Side-chain changes in a nanobody against UPF0147 protein QT00_C0002G0402

The target, UPF0147 protein QT00_C0002G0402: MCMQLVNNMEMDEINRLLDEINEDRTVPRNIRNLVQEAKNNLNGKQELPVRINSAISILDEVSNDSNIPIYSRTQIWNIVSMLEVMNERAKV

The starting nanobody, numbered sequentially: QVQLQESGGGLVQAGGSLRLSCAASGNISSLNNMGWYRQAPGKERELVAGITRAGTTNYADSVKGRFTISRDNAKNTVYLQMNSLKPEDTAVYYCAVMEPNYYYGLPTVLYWGQGTQVTVSS

The predicted pose of the binder on its target:
């Protein structure tokens, strides 16, 4: 199924970006822990829209934290945008 | 092709307010991110504010709390409400349509506006 393969590729790319944030030691540990929680929810067993919305909720809260560096905050912002696009496709 | 129509720039006293608008037309998807960059004389162009389709925002630290970005998805229009303006906000402000960078790094700007001058006098 071509559509399912496209979704899996995008999920793999999003997970890679989340991993980059988790590996970035300039990002405070409490923030890296929240990003890992978002990743865990994204890759869980619930229906795809539930997983995406749960991850977005956590990442949006992270992006409002004043201690996150602007570069990492912008990366999180990019990831939320990618998830929003995937969420729109999932509503079909 | 995408066309960006900017408005709202001008001269304002410190402490004042301006509201910038930018309408995007053409082959733009409502899924694209929109935002504002600025370039002061002798400085590099910097992201001021960005907003996703669903309304998630990102602000430069220097403007957070003073500027508010919003969008109207039906009109593909982005707004920047600029309050408590300071002389250091003086710059050319550029509307931008962006997409996320899947590898890492800052967003990729797909289209730039022509720019509108904002000048804040002391």
């Amino acid at each position: 199924m071509c559509m399912q393969l496209v979704n899996n590729m995008e999920m793999d790319e999003i997970n890679r970006l989340l991993d980059e944030i988790n590996e970035d030691r300039t990002v405070p540990r409490n923030i890296r822990n929240l990003v890992q929680e978002a990743k865990n929810n994204l890759n869980g067993k619930q229906e795809l829209p539930v997983r995406i919305n749960s991850a977005i909720s956590i990442l949006d809260e992270v992006s409002n934290d004043s201690n996150i560096p602007i570069y990492s905050r912008t990366q999180i912002w990019n990831i939320v945008s990618m998830l929003e696009v995937m969420n729109e496709r999932a509503k079909v | 092709q995408v066309q960006l129509q900017e408005s709202g720039g001008g001269l304002v006293q410190a402490g004042g307010s301006l509201r910038l608008s930018c309408a995007a037309s053409g082959n733009i998807s409502s899924l694209n991110n929109m935002g504002w960059y600025r370039q002061a004389p002798g400085k590099e162009r910097e992201l001021v504010a960005g907003i996703t389709r669903a309304g998630t925002t990102n602000y430069a630290d220097s403007v957070k709390g003073r500027f508010t970005i919003s969008r109207d998805n039906a009109k593909n229009t982005v707004y920047l409400q600029m309050n408590s303006l300071k002389p250091e906000d003086t710059a050319v402000y550029y509307c931008a349509v962006m997409e996320p960078n899947y590898y890492y790094g800052l967003p990729t700007v797909l289209y730039w506006g022509q720019g509108t001058q904002v000048t804040v006098s002391s």

All structures and changes in binding described here are predicted, not measured.

1. The first mutant makes R53K and T57N in CDR2 of the starting binder, our initial reference. Arg53 forms a salt bridge with target Glu88, while Thr57 grazes target Trp77. The mutant is predicted to stick worse than the reference. Lys53 keeps the charge but loses the bridge, perhaps for lack of arginine's reach, though Asn57 may share the blame.

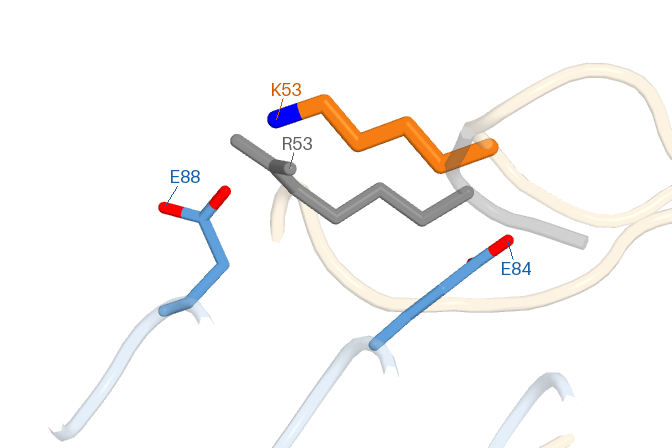
R53K near target Glu84 and Glu88, with the old side chain gray, the new one orange and target residues blue. Only one of the repeated predictions is pictured each time, with dashes for its possible hydrogen bonds; the discussion ignores those that don't recur across predictions.

2. G50R and R53W replace a glycine lying just beside target Trp77 and the arginine paired with target Glu88. The pair seems, in the model, highly unfavorable to binding. No reliable pose emerges, so crowding by two bulky side chains is only a guess.

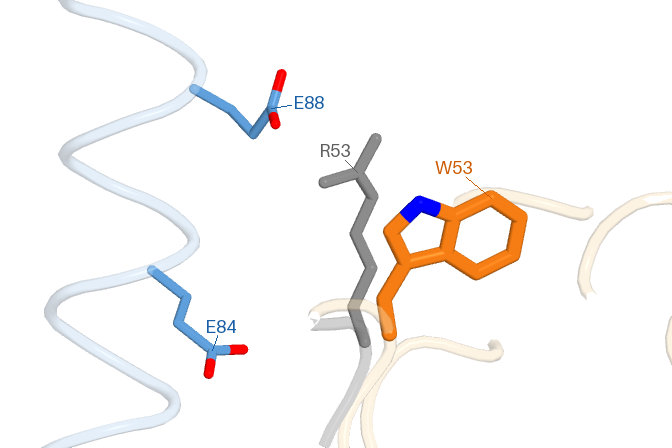
R53W laid onto the reference pose, near target Glu84 and Glu88.

3. L31I alters a CDR1 leucine that brushes target Val85 and Glu88; A54R alters an alanine that rests on target Glu84 and hydrogen-bonds to it through the backbone. The changes seem to help predicted binding, and this mutant becomes the reference. Arg54 keeps both contacts and adds a hydrogen bond to target Asn53, while Ile31 makes no lasting contact. Arginine's long polar side chain is the likelier contributor, but neither change is tested alone.

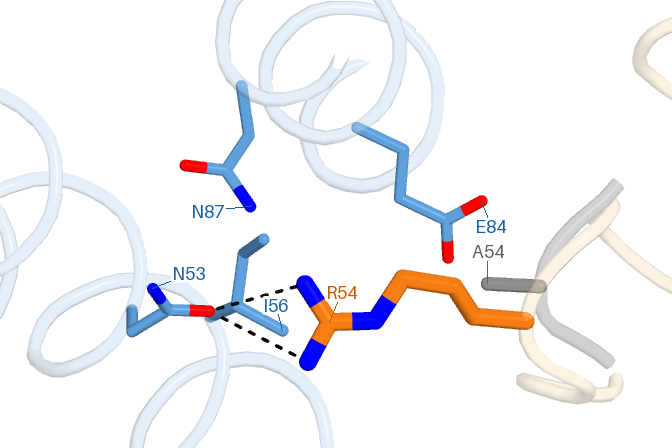
A54R with target Asn53, Ile56, Glu84 and Asn87.

4. M98L and L106F lie in CDR3, where Met98 leans on target Trp77 and Leu106 on target Tyr71 and Thr74. The binder bearing both is predicted to stick better and becomes the reference. Leu98 scarcely reaches Trp77, whereas Phe106 keeps its partners and adds target Gln75. The broad ring plausibly covers this helix more fully, although Leu98 may also contribute.

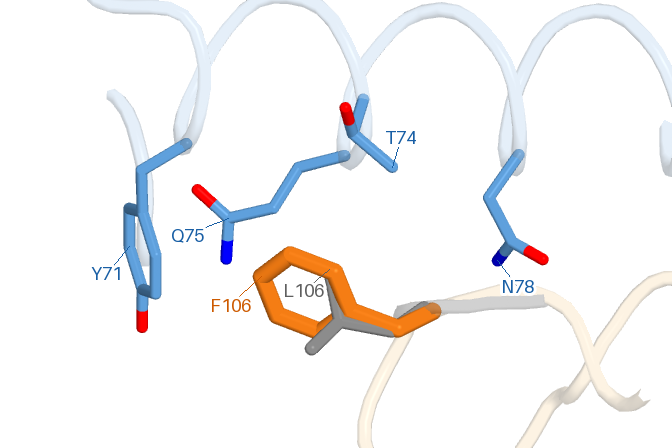
L106F with target Tyr71, Thr74, Gln75 and Asn78.

5. Y104T shrinks a CDR3 residue that only skims target Leu17. It seems inconsequential for predicted binding, and the reference stands. Thr104 skims the same leucine, suggesting that the ring adds little.

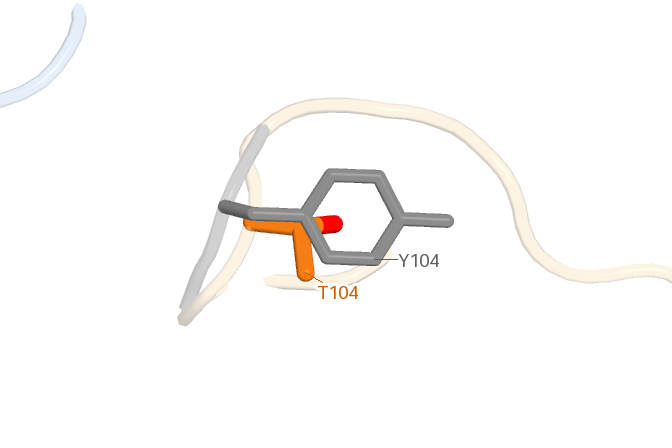
Y104T, with no target residue close enough to draw.

6. Y102W and F106V alter two CDR3 rings. Tyr102 meets target Glu10, Glu13 and Met82, with a backbone bond to Arg16; Phe106 covers target Tyr71, Thr74 and Gln75. The changes seem to hurt modelled binding badly. Trp102 sits instead against target Trp77 and Asn78, Val106 has no stable partner, and several backbone bonds vanish. The loop probably cannot seat as before.

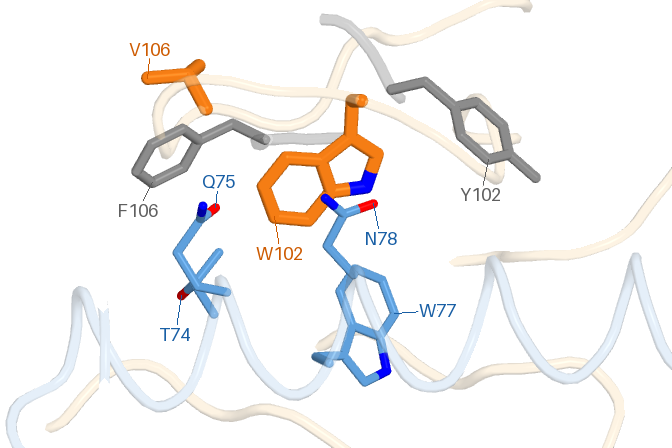
Y102W and F106V near target Thr74, Gln75, Trp77 and Asn78, with the old binder laid onto the new pose.

7. Y103I and P107Y replace a tyrosine whose backbone bonds to target Arg16 and a proline nestled against target Thr74, Trp77 and Asn78. This mutant is predicted to stick far worse than the reference. Ile103 loses its bond, Tyr107 loses Thr74, and the binder's links to target Arg73 break. Swapping compact, rigid proline for a large ring may displace the binder.

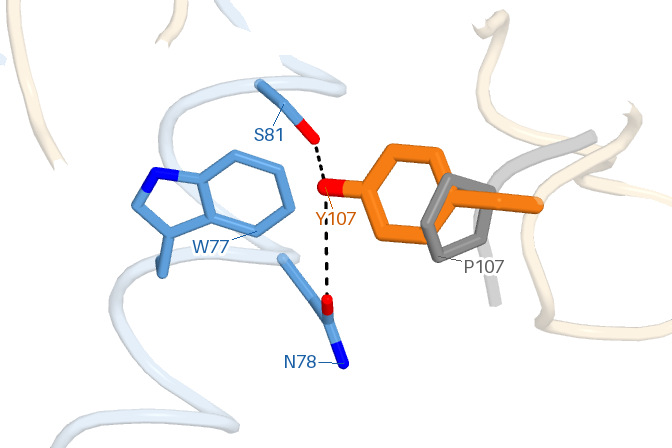
P107Y near target Trp77, Asn78 and Ser81, with the old binder laid onto the new pose.

8. P100E and G105N also lie in CDR3. Pro100 rests on target Ser81 and Met82, and the Gly105 backbone bonds to target Asn78. Together they seem strongly unfavorable to computed binding. Yet Glu100 hydrogen-bonds to Ser81, and Asn105 to Asn78. Proline and glycine may support a loop shape worth more than these bonds.

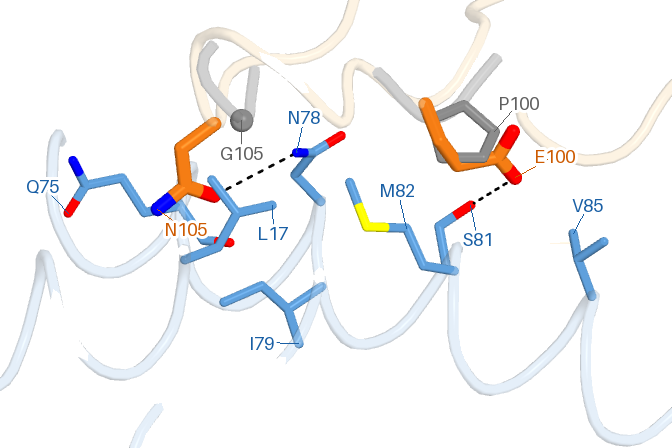
G105N and P100E with target Leu17, Gln75, Asn78, Ser81 and Met82.

9. T52Y comes with P107L. Binder Thr52 fits against target Trp77, Ser81 and Glu84, hydrogen-bonding to the last, and Pro107 also flanks Trp77. The changes seem to hurt predicted binding severely. The complex cannot be placed with confidence; possibly the space around Trp77 is too tight for larger residues.

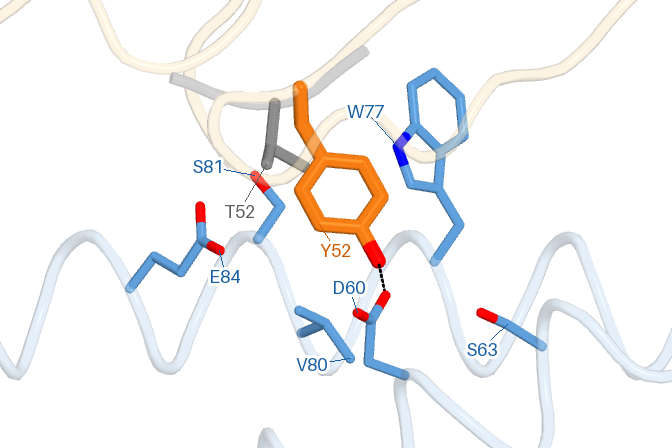
T52Y with target residues including Trp77, Val80, Ser81 and Glu84.

10. T52N and Y59W alter that same threonine and a tyrosine whose backbone bonds to target Arg73. The binder bearing them is expected to stick worse than the reference. Trp59 keeps its bond, while Asn52 bonds to target Trp77 and Ser81 instead of Glu84. Threonine's hydroxyl may suit that carboxylate better, though the two effects are not separated.

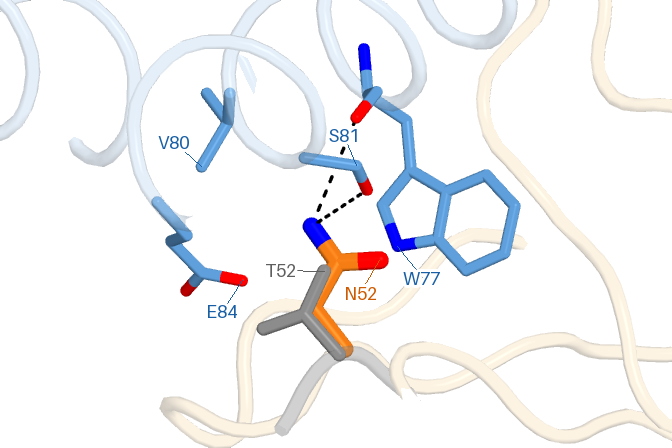
T52N with target Trp77, Val80, Ser81 and Glu84.

11. N32D puts a charge on a CDR1 residue in faint contact with target Val85. It seems very unfavorable to predicted binding. The contacts are unchanged and do not explain this; repulsion from target Glu84 and Glu88 is one possibility.

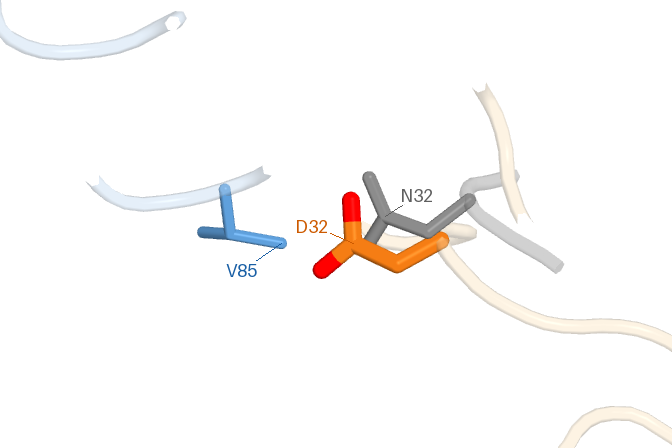
N32D beside target Val85.

12. T52M and Y104I remove the hydroxyl bonded to target Glu84 and the ring skimming target Leu17. In the model, the changes seem to hurt greatly. Met52 lies against target Trp77, Val80 and Ser81 without bonding to Glu84, and binder Arg53 and Arg54 lose their backbone bonds to it. Ile104 holds no contact. Since position 104 tolerated threonine, methionine is the likelier cause.

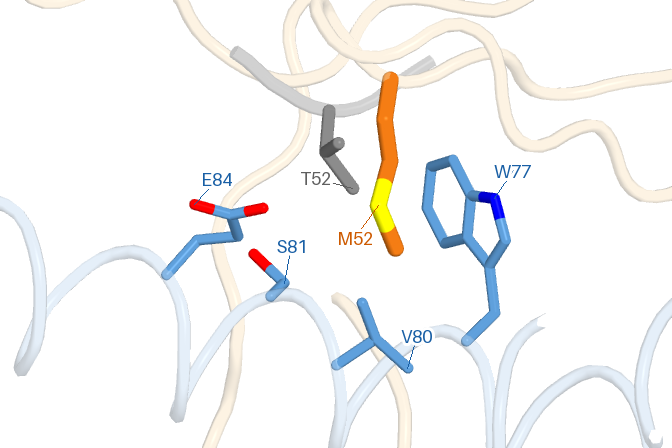
T52M with target Trp77, Val80, Ser81 and Glu84.

13. R54A and F106L restore two starting residues, removing the arginine bonded to target Asn53 and the ring over target Tyr71, Thr74 and Gln75. The mutant is predicted to stick far worse than the reference. Ala54 only rests on target Glu84, and Leu106 only on Tyr71, suggesting that at least one of the larger side chains matters.

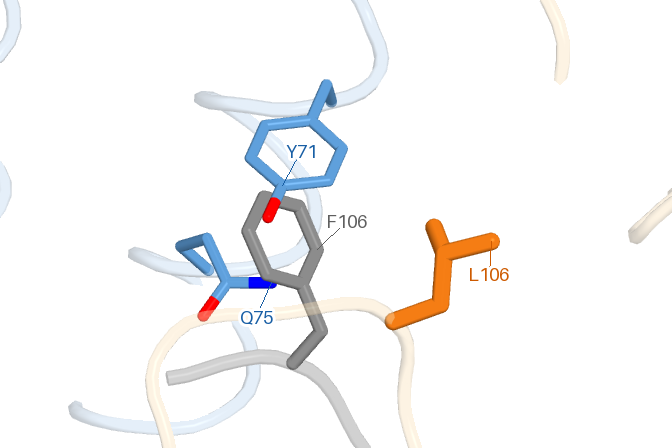
F106L near target Tyr71 and Gln75, with the old binder laid onto the new pose.

14. T108Y enlarges a CDR3 residue with no persistent target contact. It seems favorable to predicted binding and joins the reference. Tyr108 has no such contact either, though binder Leu98 now settles against target Trp77. The contacts offer no direct explanation; the ring may steady the loop.

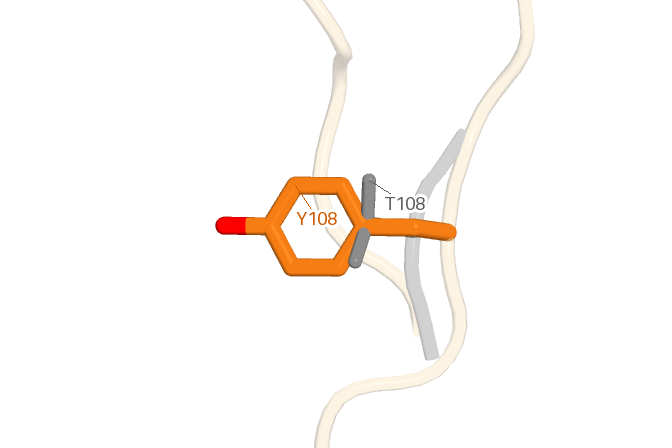
T108Y, with no target residue close enough to draw.

15. N33D and Y104F alter an asparagine that lies on target Trp77 and bonds to Ser81, and the tyrosine near target Leu17. The changes seem to hurt computed binding. Phe104 still skims Leu17. Asp33 keeps the Ser81 bond but leaves Trp77 and puts negative charge near target Glu84, so repulsion is a likely cause.

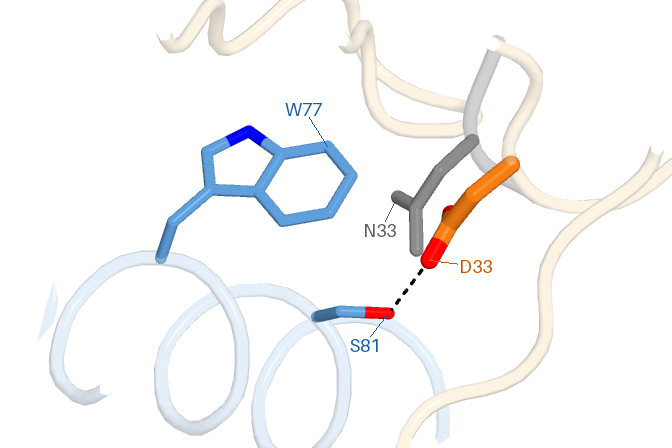
N33D with target Trp77 and Ser81.

16. R54S and G105S replace the arginine bonded to target Asn53 and Glu84 and the glycine bonded to target Asn78. The binder bearing both is predicted to stick far worse than the reference. Ser54 bonds only to Glu84, and Ser105 trades its backbone bond for contact with target Gln75. Lost reach and a disturbed loop could both contribute.

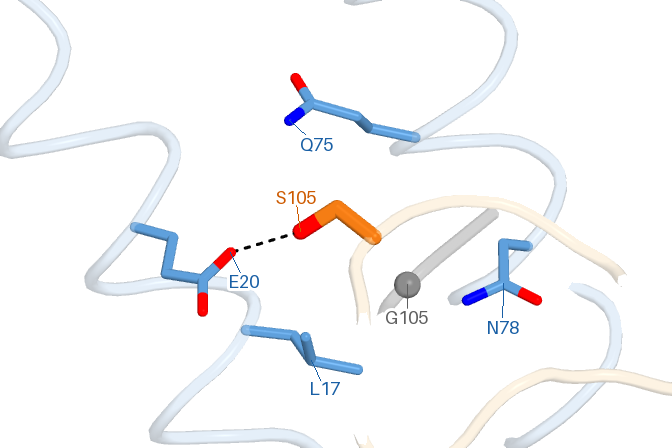
G105S with target Leu17, Glu20, Gln75 and Asn78.

The best design is mutant 14, which carries L31I, A54R, M98L, L106F and T108Y and is predicted to bind far better than the start.

Its sequence: QVQLQESGGGLVQAGGSLRLSCAASGNISSINNMGWYRQAPGKERELVAGITRRGTTNYADSVKGRFTISRDNAKNTVYLQMNSLKPEDTAVYYCAVLEPNYYYGFPYVLYWGQGTQVTVSS

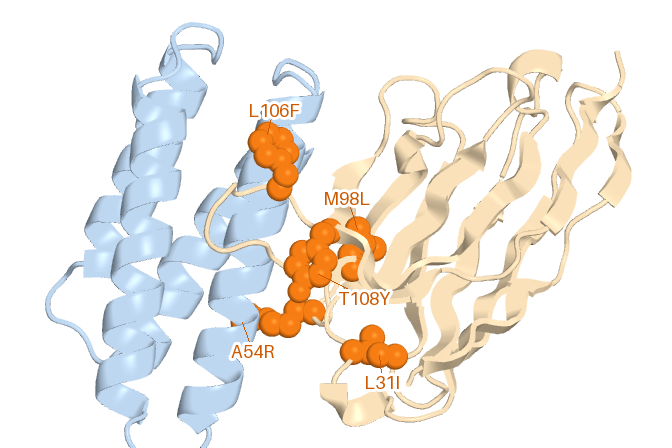
The final complex, with the target pale blue, the binder pale orange and side chains that differ from the start as orange spheres.

The predictions favor a binder fitted closely to the target helix around Trp77, Ser81 and Glu84. In CDR1 and CDR2, that means neutral asparagines at 32 and 33, a small hydroxyl-bearing threonine at 52, and long arginines at 53 and 54. In CDR3, they favor an aromatic ring at 106, proline at 100 and 107, glycine at 105, and tyrosines at 102 and 103, whose backbones hold target Arg16. Binder Tyr108 appears to help indirectly, while position 104 can do without its ring.

The predictions disfavor acidic residues at binder positions 32 and 33, extra bulk at 52 and 107, and smaller side chains at 54 and 106. Most of these preferences come from paired changes, so they are less certain than those for Asn32 and Tyr108.